The target is a GTP-dependent dephospho-CoA kinase from Caldisphaera, or possibly one domain of it. Its site combines a largely hydrophobic group of helices with neighbouring strands.

Target sequence: MKFVGLTLPENVRYDFSQPRGRVISGELKSYIESREWNFVICVGDVVTYYCLKANRKPDIIIIDGKTLRSKEGFSFDSNPIDYNLIKIKNPPGMLTYDNIDLLCNILKSKNKEKILIYVDGEEDLLALPTLSCAQDNSLVIYGIPNKGAALVNVNNYIRRELQNKILVLKPGIIETK

Starting minibinder, 63 residues: SLVDEIISIVVNGSSMEDAGIAYVFMKKASREELEEILRYLKELGSDNEFIKYNMIVIEMLLQ

Co-folded model of the target and the binder:
Amino acid sequence: MKFVGLTLPENVRYDFSQPRGRVISGELKSYIESREWNFVICVGDVVTYYCLKANRKPDIIIIDGKTLRSKEGFSFDSNPIDYNLIKIKNPPGMLTYDNIDLLCNILKSKNKEKILIYVDGEEDLLALPTLSCAQDNSLVIYGIPNKGAALVNVNNYIRRELQNKILVLKPGIIETK
Amino acid sequence: SLVDEIISIVVNGSSMEDAGIAYVFMKKASREELEEILRYLKELGSDNEFIKYNMIVIEMLLQ
Repeated sequence: MKFVGLTLPENVRYDFSQPRGRVISGELKSYIESREWNFVICVGDVVTYYCLKANRKPDIIIIDGKTLRSKEGFSFDSNPIDYNLIKIKNPPGMLTYDNIDLLCNILKSKNKEKILIYVDGEEDLLALPTLSCAQDNSLVIYGIPNKGAALVNVNNYIRRELQNKILVLKPGIIETK
Repeated sequence: SLVDEIISIVVNGSSMEDAGIAYVFMKKASREELEEILRYLKELGSDNEFIKYNMIVIEMLLQ
């Protein structure tokens, strides 16, 4: 199987792991409910577990299911929530162009369906297209290792900052069997 | 034409979204169409990083 996309060198990975918004630990409910968000996007198993406790449910959930499967029912056989399932592959260290296009089409769609994206591979890099393609007044929540969750209110400044950084990424091909 | 569409995206684009769209269209292109696009972009001789970036993608697809 052949994957083509943006590869993240190790030094660039550190830069993209830096928070682009407020970092909190603990319950996310108050932040999600603090205003009427256009989109709420949650990236990561642990982040999603806490996001689902809010009365305002996320519109898009991006998970690999490893942590949630071991705790509570986010398996293919038991979807405990009212979400449309999309399964994708995203190899470690790459953000595939197909996955970028998929997410950007979802985020710019007029029809706001609740979508669960189940990732075979690495899901945290998919926060990048959500930051790049989400409309203004969208909340993107993703995990920061050992620090909690970053909460980003998407706007033109965030999108432009990310665009300026994308040029340090390198196109690549990964083949797997 | 598919060649014209891809050239337009590569020459005028700059975003992560544009890179994704360009690739999706490049997958639909024949080898001959990709070679035509690559020749055109080489003749431009642009220093634009997004253009150079997508030329690398086309070269990888032609391998």

On the target, the helices supplied Y97, I100, L128, P129 and I166, along with the charged D98, D101 and K108, while the strands supplied V4, L6 and the stretch from K170 to I173. The binder met this surface with helices 2 and 4. All structures and outcomes here were computed by a model, and none was measured. Each variant applied edits to the current lead, the best binder so far.

The first edit, I21->R, replaced a helix 2 isoleucine that only grazed target D101. Predicted binding was much stronger, and this variant became the current lead. The arginine lay lightly against target D101 and N105. A positive charge probably suited this polar, acidic patch, although such faint contacts hardly explain the size of the gain.

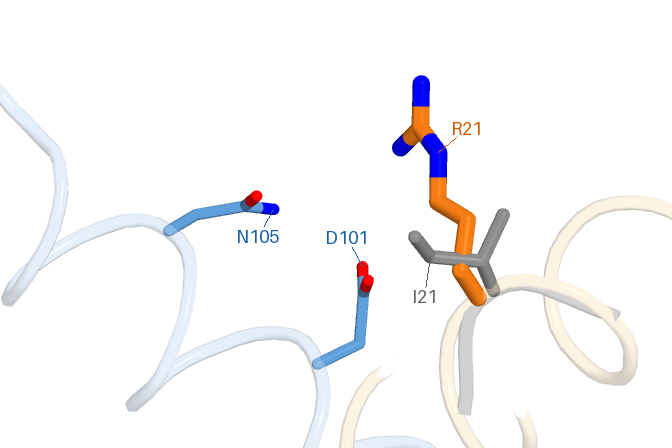
I21->R beside target D101 and N105, with the old side chain gray, the new one orange and target residues blue. The close-ups each come from a single predicted structure, whose polar contacts are dashed; the text goes by what most predictions agree on, which may be fewer bonds.

G20->K and R21->Q came together. The glycine had sat close to target Y97, I100 and D101, and the arginine near D101 and N105. By the model, the variant was far less likely to bind. It could not be placed reliably on the target. Lysine may have been too large for the space, but its effect was not separated from the loss of arginine.

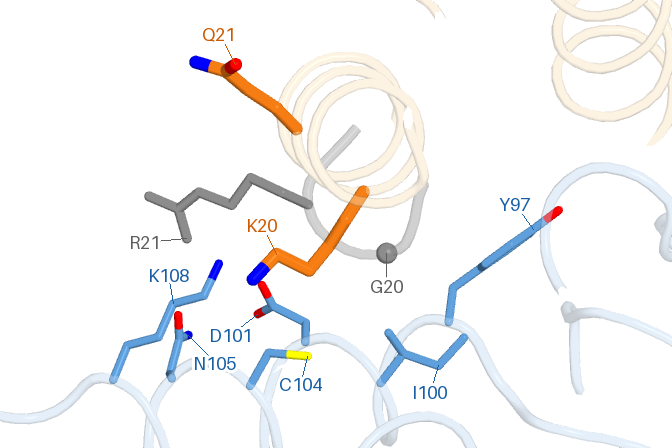
G20->K and R21->Q with target Y97, I100, D101 and N105.

Y23->I exchanged a helix 2 tyrosine that rested against target V4 and Y97. The result was far inferior by the score. With no dependable bound structure, one can only suggest that isoleucine fitted poorly where the flat ring had been.

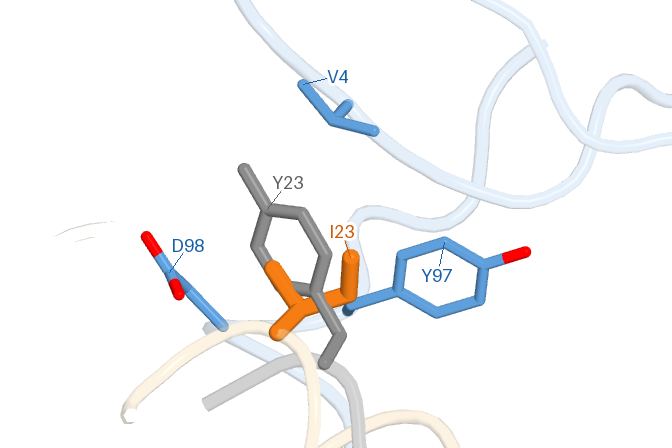
Y23->I with target V4, Y97 and D98.

Another variant paired Y23->I with I56->W, changing both the tyrosine against target V4 and Y97 and a helix 4 isoleucine against target P171. Predicted binding was much weaker than for the current lead, and the binder's placement was uncertain. Tryptophan offered no evident rescue, but its own effect remained unknown.

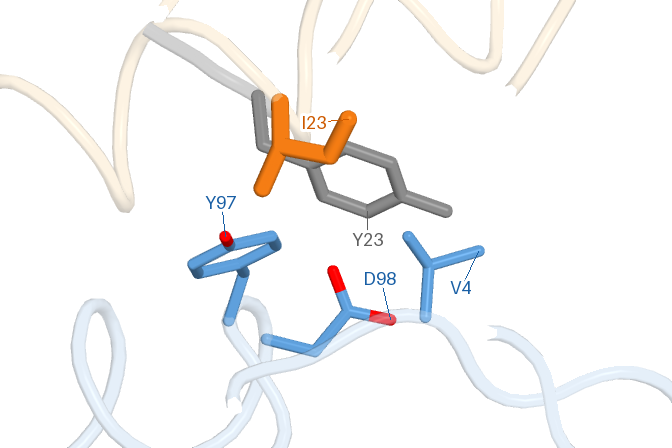
Y23->I, from the paired variant, near target V4, Y97 and D98.

On helix 4, I56->Q and M60->R replaced two residues that covered target P171, with the methionine also reaching G172 and I173. The pair was expected to hurt greatly. Glutamine scarcely met the proline, while arginine hydrogen-bonded to its backbone. That bond apparently could not repay the loss of hydrophobic packing.

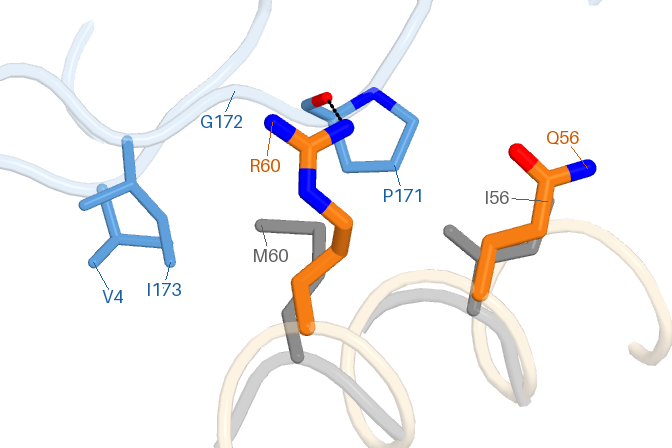
I56->Q and M60->R over target V4, P171, G172 and I173.

Y23->Q, V24->Y and K27->N altered one face of helix 2. The tyrosine had touched target V4 and Y97, the valine had met target D101, and the lysine had formed a salt bridge with target D98. The model rated this variant much less likely to bind and gave it no trustworthy position. Lost packing, lost charge or added bulk could each have contributed.

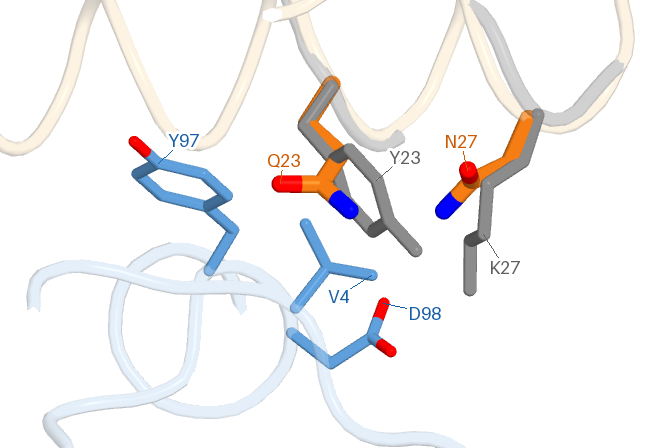
Y23->Q and K27->N laid onto the earlier design's pose, with target V4, Y97 and D98.

F50->D changed a helix 4 phenylalanine that had no consistent contact with the target. Predicted binding became far weaker. The aspartate brushed target L167, and binder S15 lost its contact with target Q163. Placing a charge beside leucine may have been costly, since a carboxylate prefers water or a polar partner.

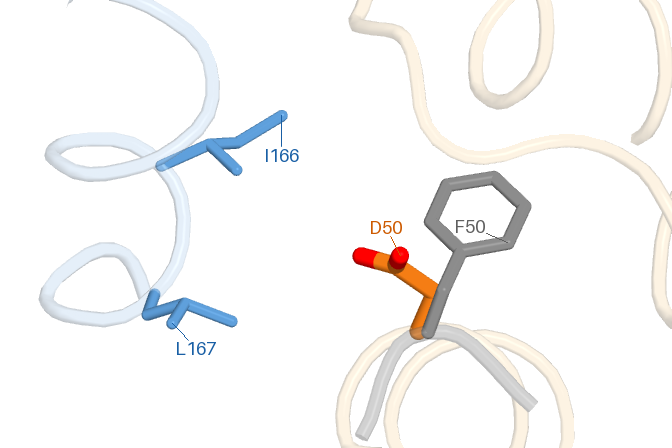
F50->D beside target I166 and L167.

M60->N, made alone, shortened the side chain spanning target P171, G172 and I173. This variant was inferior by the score. Asparagine kept only I173, and binder S15, M16 and V57 lost contact with target Q163, L95 and Y97, respectively. A hydrophobic residue here seemed to help seat the wider interface.

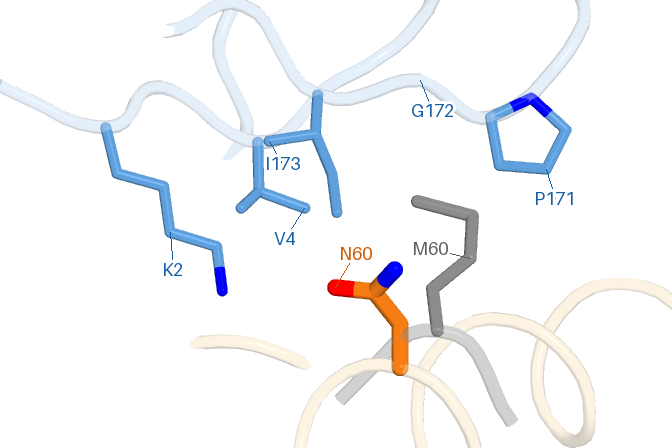
M60->N with target V4, P171, G172 and I173.

S14->N was combined with E17->A. The loop serine had skimmed target Q163 and I166, while the helix 2 glutamate lay against target C104 and C133 and made a salt bridge with K108. The pair was expected to help, and both edits entered the current lead. Asparagine made the same light contacts, alanine kept only C104, and binder Y53 gained packing against target K170. The salt bridge was evidently dispensable.

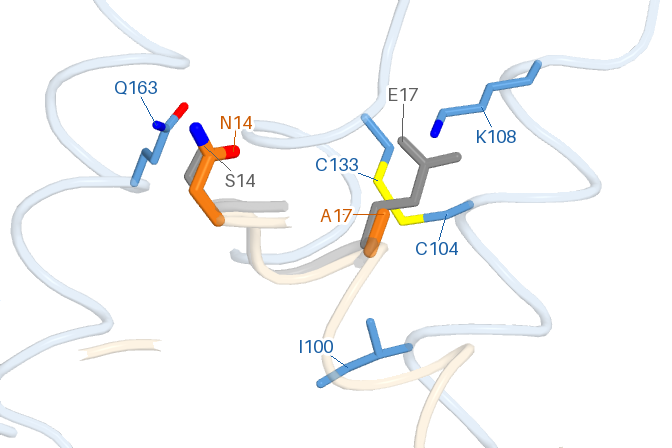
S14->N and E17->A with target C104, K108, C133 and Q163.

A19->G and V57->L changed two residues touching target Y97, the valine also meeting P171. Predicted binding was about the same, so neither was kept. Glycine largely let go of Y97, leucine retained both of the valine's partners, and binder F50 settled against target L167. Small gains and losses may have cancelled.

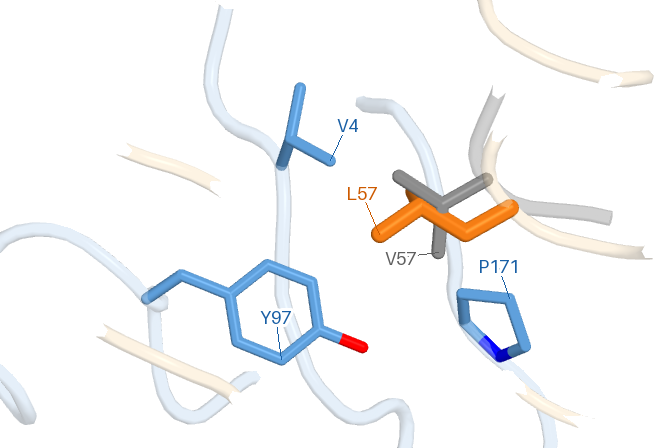
V57->L among target V4, Y97 and P171.

N14->S restored the original loop residue where asparagine had lightly touched target Q163 and I166. The variant was level by the score, and the current lead retained asparagine. Serine formed a hydrogen bond to Q163 without apparent benefit. This pointed to E17->A as the source of the earlier gain, perhaps because alanine was easier than glutamate to bury against target C104.

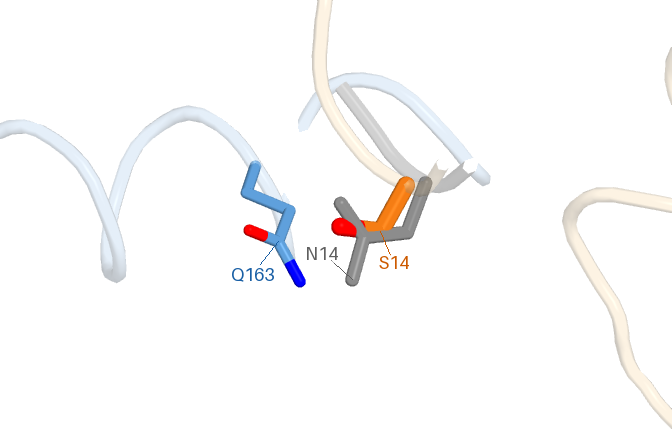
N14->S next to target Q163.

N14->M, M16->Q and L61->R were applied together. Binder M16 had nestled among target L6, L95, I100, L128, P129, S132 and I166, whereas N14 only grazed target Q163 and I166, and L61 target V4. The combination was expected to hurt severely. No reliable complex emerged. Disruption of the methionine's pocket was a plausible cause, though this variant did not isolate it.

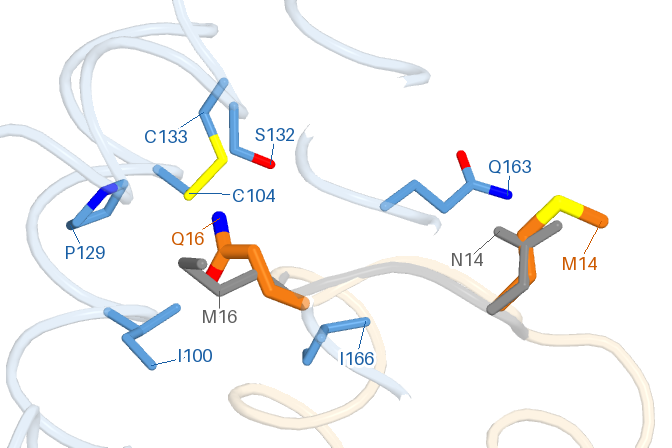
M16->Q and N14->M laid onto the earlier design's pose, with target I100, P129, S132, Q163 and I166.

M16->Q was then paired with N14->S, replacing the same pocket methionine and lightly engaged loop asparagine. Predicted binding was much weaker. Glutamine held only target I166, and serine stayed loosely near Q163 and I166. Because N14->S alone had been neutral, the loss probably came from putting a polar amide into a hydrophobic pocket.

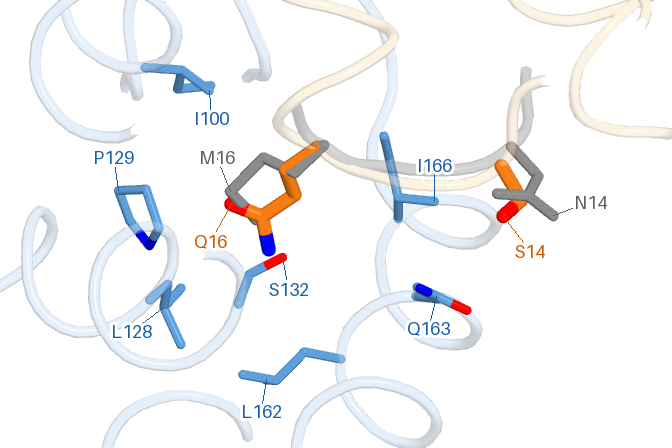
M16->Q and N14->S with target I100, L128, P129, S132, Q163 and I166.

F50->I replaced a ring that by now just reached target L167. By the model, the variant was about as likely to bind, and it was not carried forward. Isoleucine packed against L167, while binder Y53 gained target L169 but lost L6 and its hydrogen bond to Y97. Set beside F50->D, this suggested that nonpolar character mattered more here than the ring.

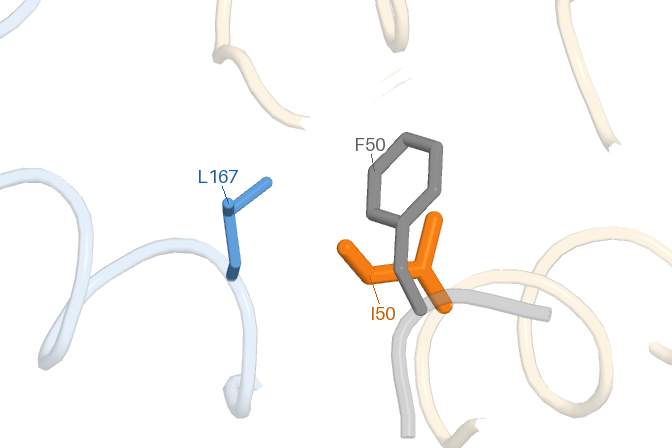
F50->I beside target L167.

Y23->V put a small side chain in place of the tyrosine lying on target V4 and Y97. Predicted binding hardly changed, and the tyrosine stayed. Valine kept Y97, and binder L61 took up V4, possibly compensating. The ring was therefore not essential in this background. The contacts do not explain why the similar isoleucine fared so differently, though it was tried in an earlier lead.

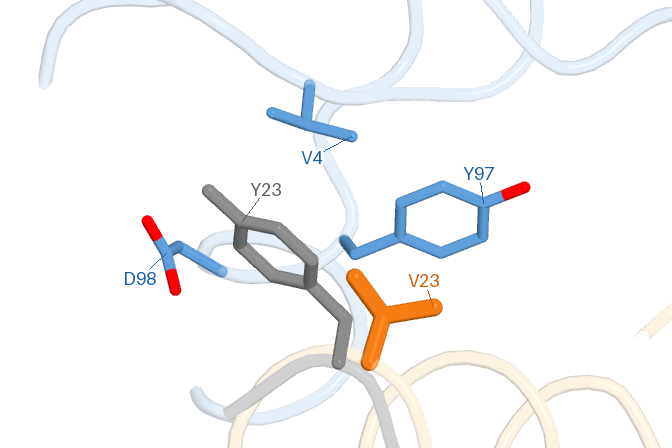
Y23->V with target V4, Y97 and D98.

F25->L, Y53->D and M60->I formed the next variant. The phenylalanine had no lasting target contact. The tyrosine had touched target L6, Y97, K170 and P171, hydrogen-bonding to Y97, and the methionine had covered target P171 through I173. This variant was superior by the score and became the current lead. Leucine stayed off the interface, while isoleucine met target V4, G172 and I173. Aspartate kept target P171 and formed a salt bridge with K170, as did binder E49. Charge pairing may have helped, but no single edit can take the credit.

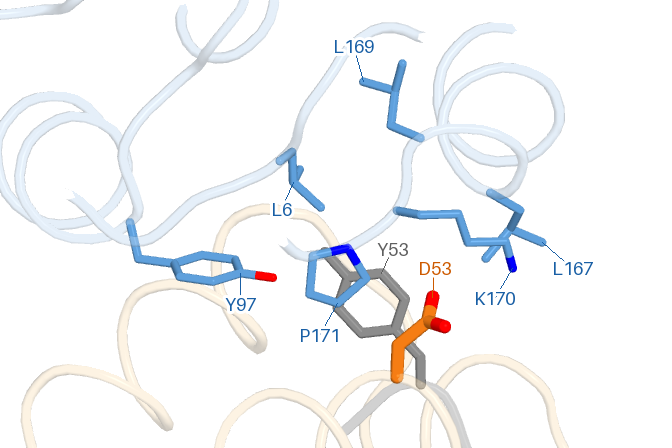
Y53->D with target L6, Y97, K170 and P171.

M16->I and G20->A changed the methionine in the pocket around target L128 and P129 and the glycine close to target Y97, I100 and D101. The pair was expected neither to help nor to hurt, and was not kept. Isoleucine occupied the pocket, trading target L95 for L6, and alanine packed against the glycine's neighbours. There seemed to be room for another hydrophobic shape and an added methyl group.

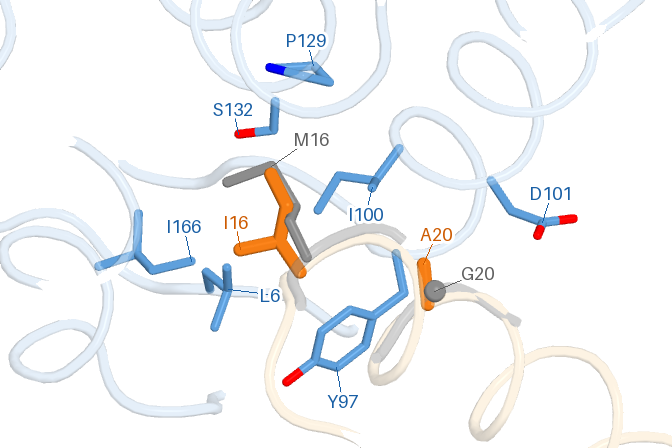
M16->I and G20->A with target L6, Y97, I100, D101 and P129.

E49->D shortened the helix 4 glutamate paired with target K170. Predicted binding was essentially unchanged, leaving the current lead in place. Aspartate made no persistent target contact, so this salt bridge appeared to add little, perhaps because binder D53 could already pair with the lysine.

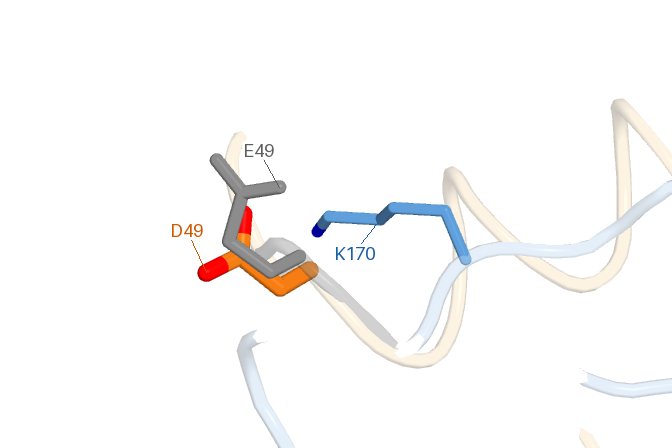
E49->D near target K170.

The best design overall carried S14->N, E17->A, I21->R, F25->L, Y53->D and M60->I. Its predicted binding was far stronger than that of the start, and its interface was modelled with confidence.

Final sequence: SLVDEIISIVVNGNSMADAGRAYVLMKKASREELEEILRYLKELGSDNEFIKDNMIVIEILLQ

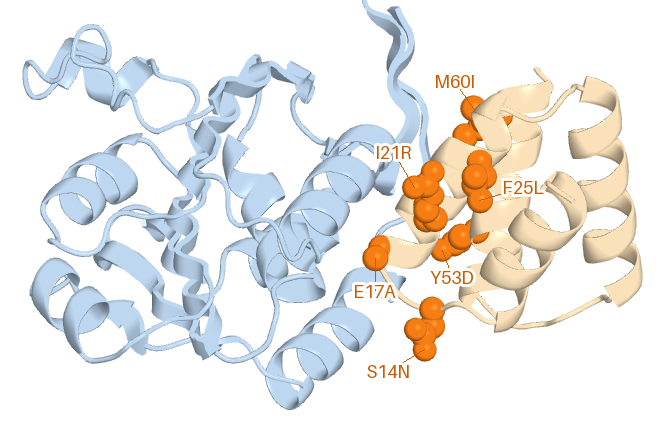
The final complex, with the target pale blue, the binder pale orange and side chains that differ from the start as orange spheres.

Against this target, the predictions favor two hydrophobic anchors. Binder position 16 fills the pocket around target I100, L128, P129 and I166, where methionine served, as did isoleucine alongside G20->A. Binder positions 56, 57 and 60 lay nonpolar side chains over target P171 through I173 and nearby V4 and Y97. Position 23 also rests on target Y97 and needs care, since tyrosine and valine were accepted but isoleucine was not.

Around these anchors, the predictions favor small binder residues at 17 and 20, a nonpolar one at 50, and arginine at 21, which formed a salt bridge with target D101 in the final model. That model also paired binder K27 with target D98 and binder D53 with target K170, though neither position was tested alone. Salt bridges from binder positions 17 and 49 were dispensable. The changes to avoid are polar side chains at 16 or 60, aspartate at 50 and, less certainly, bulk at 20.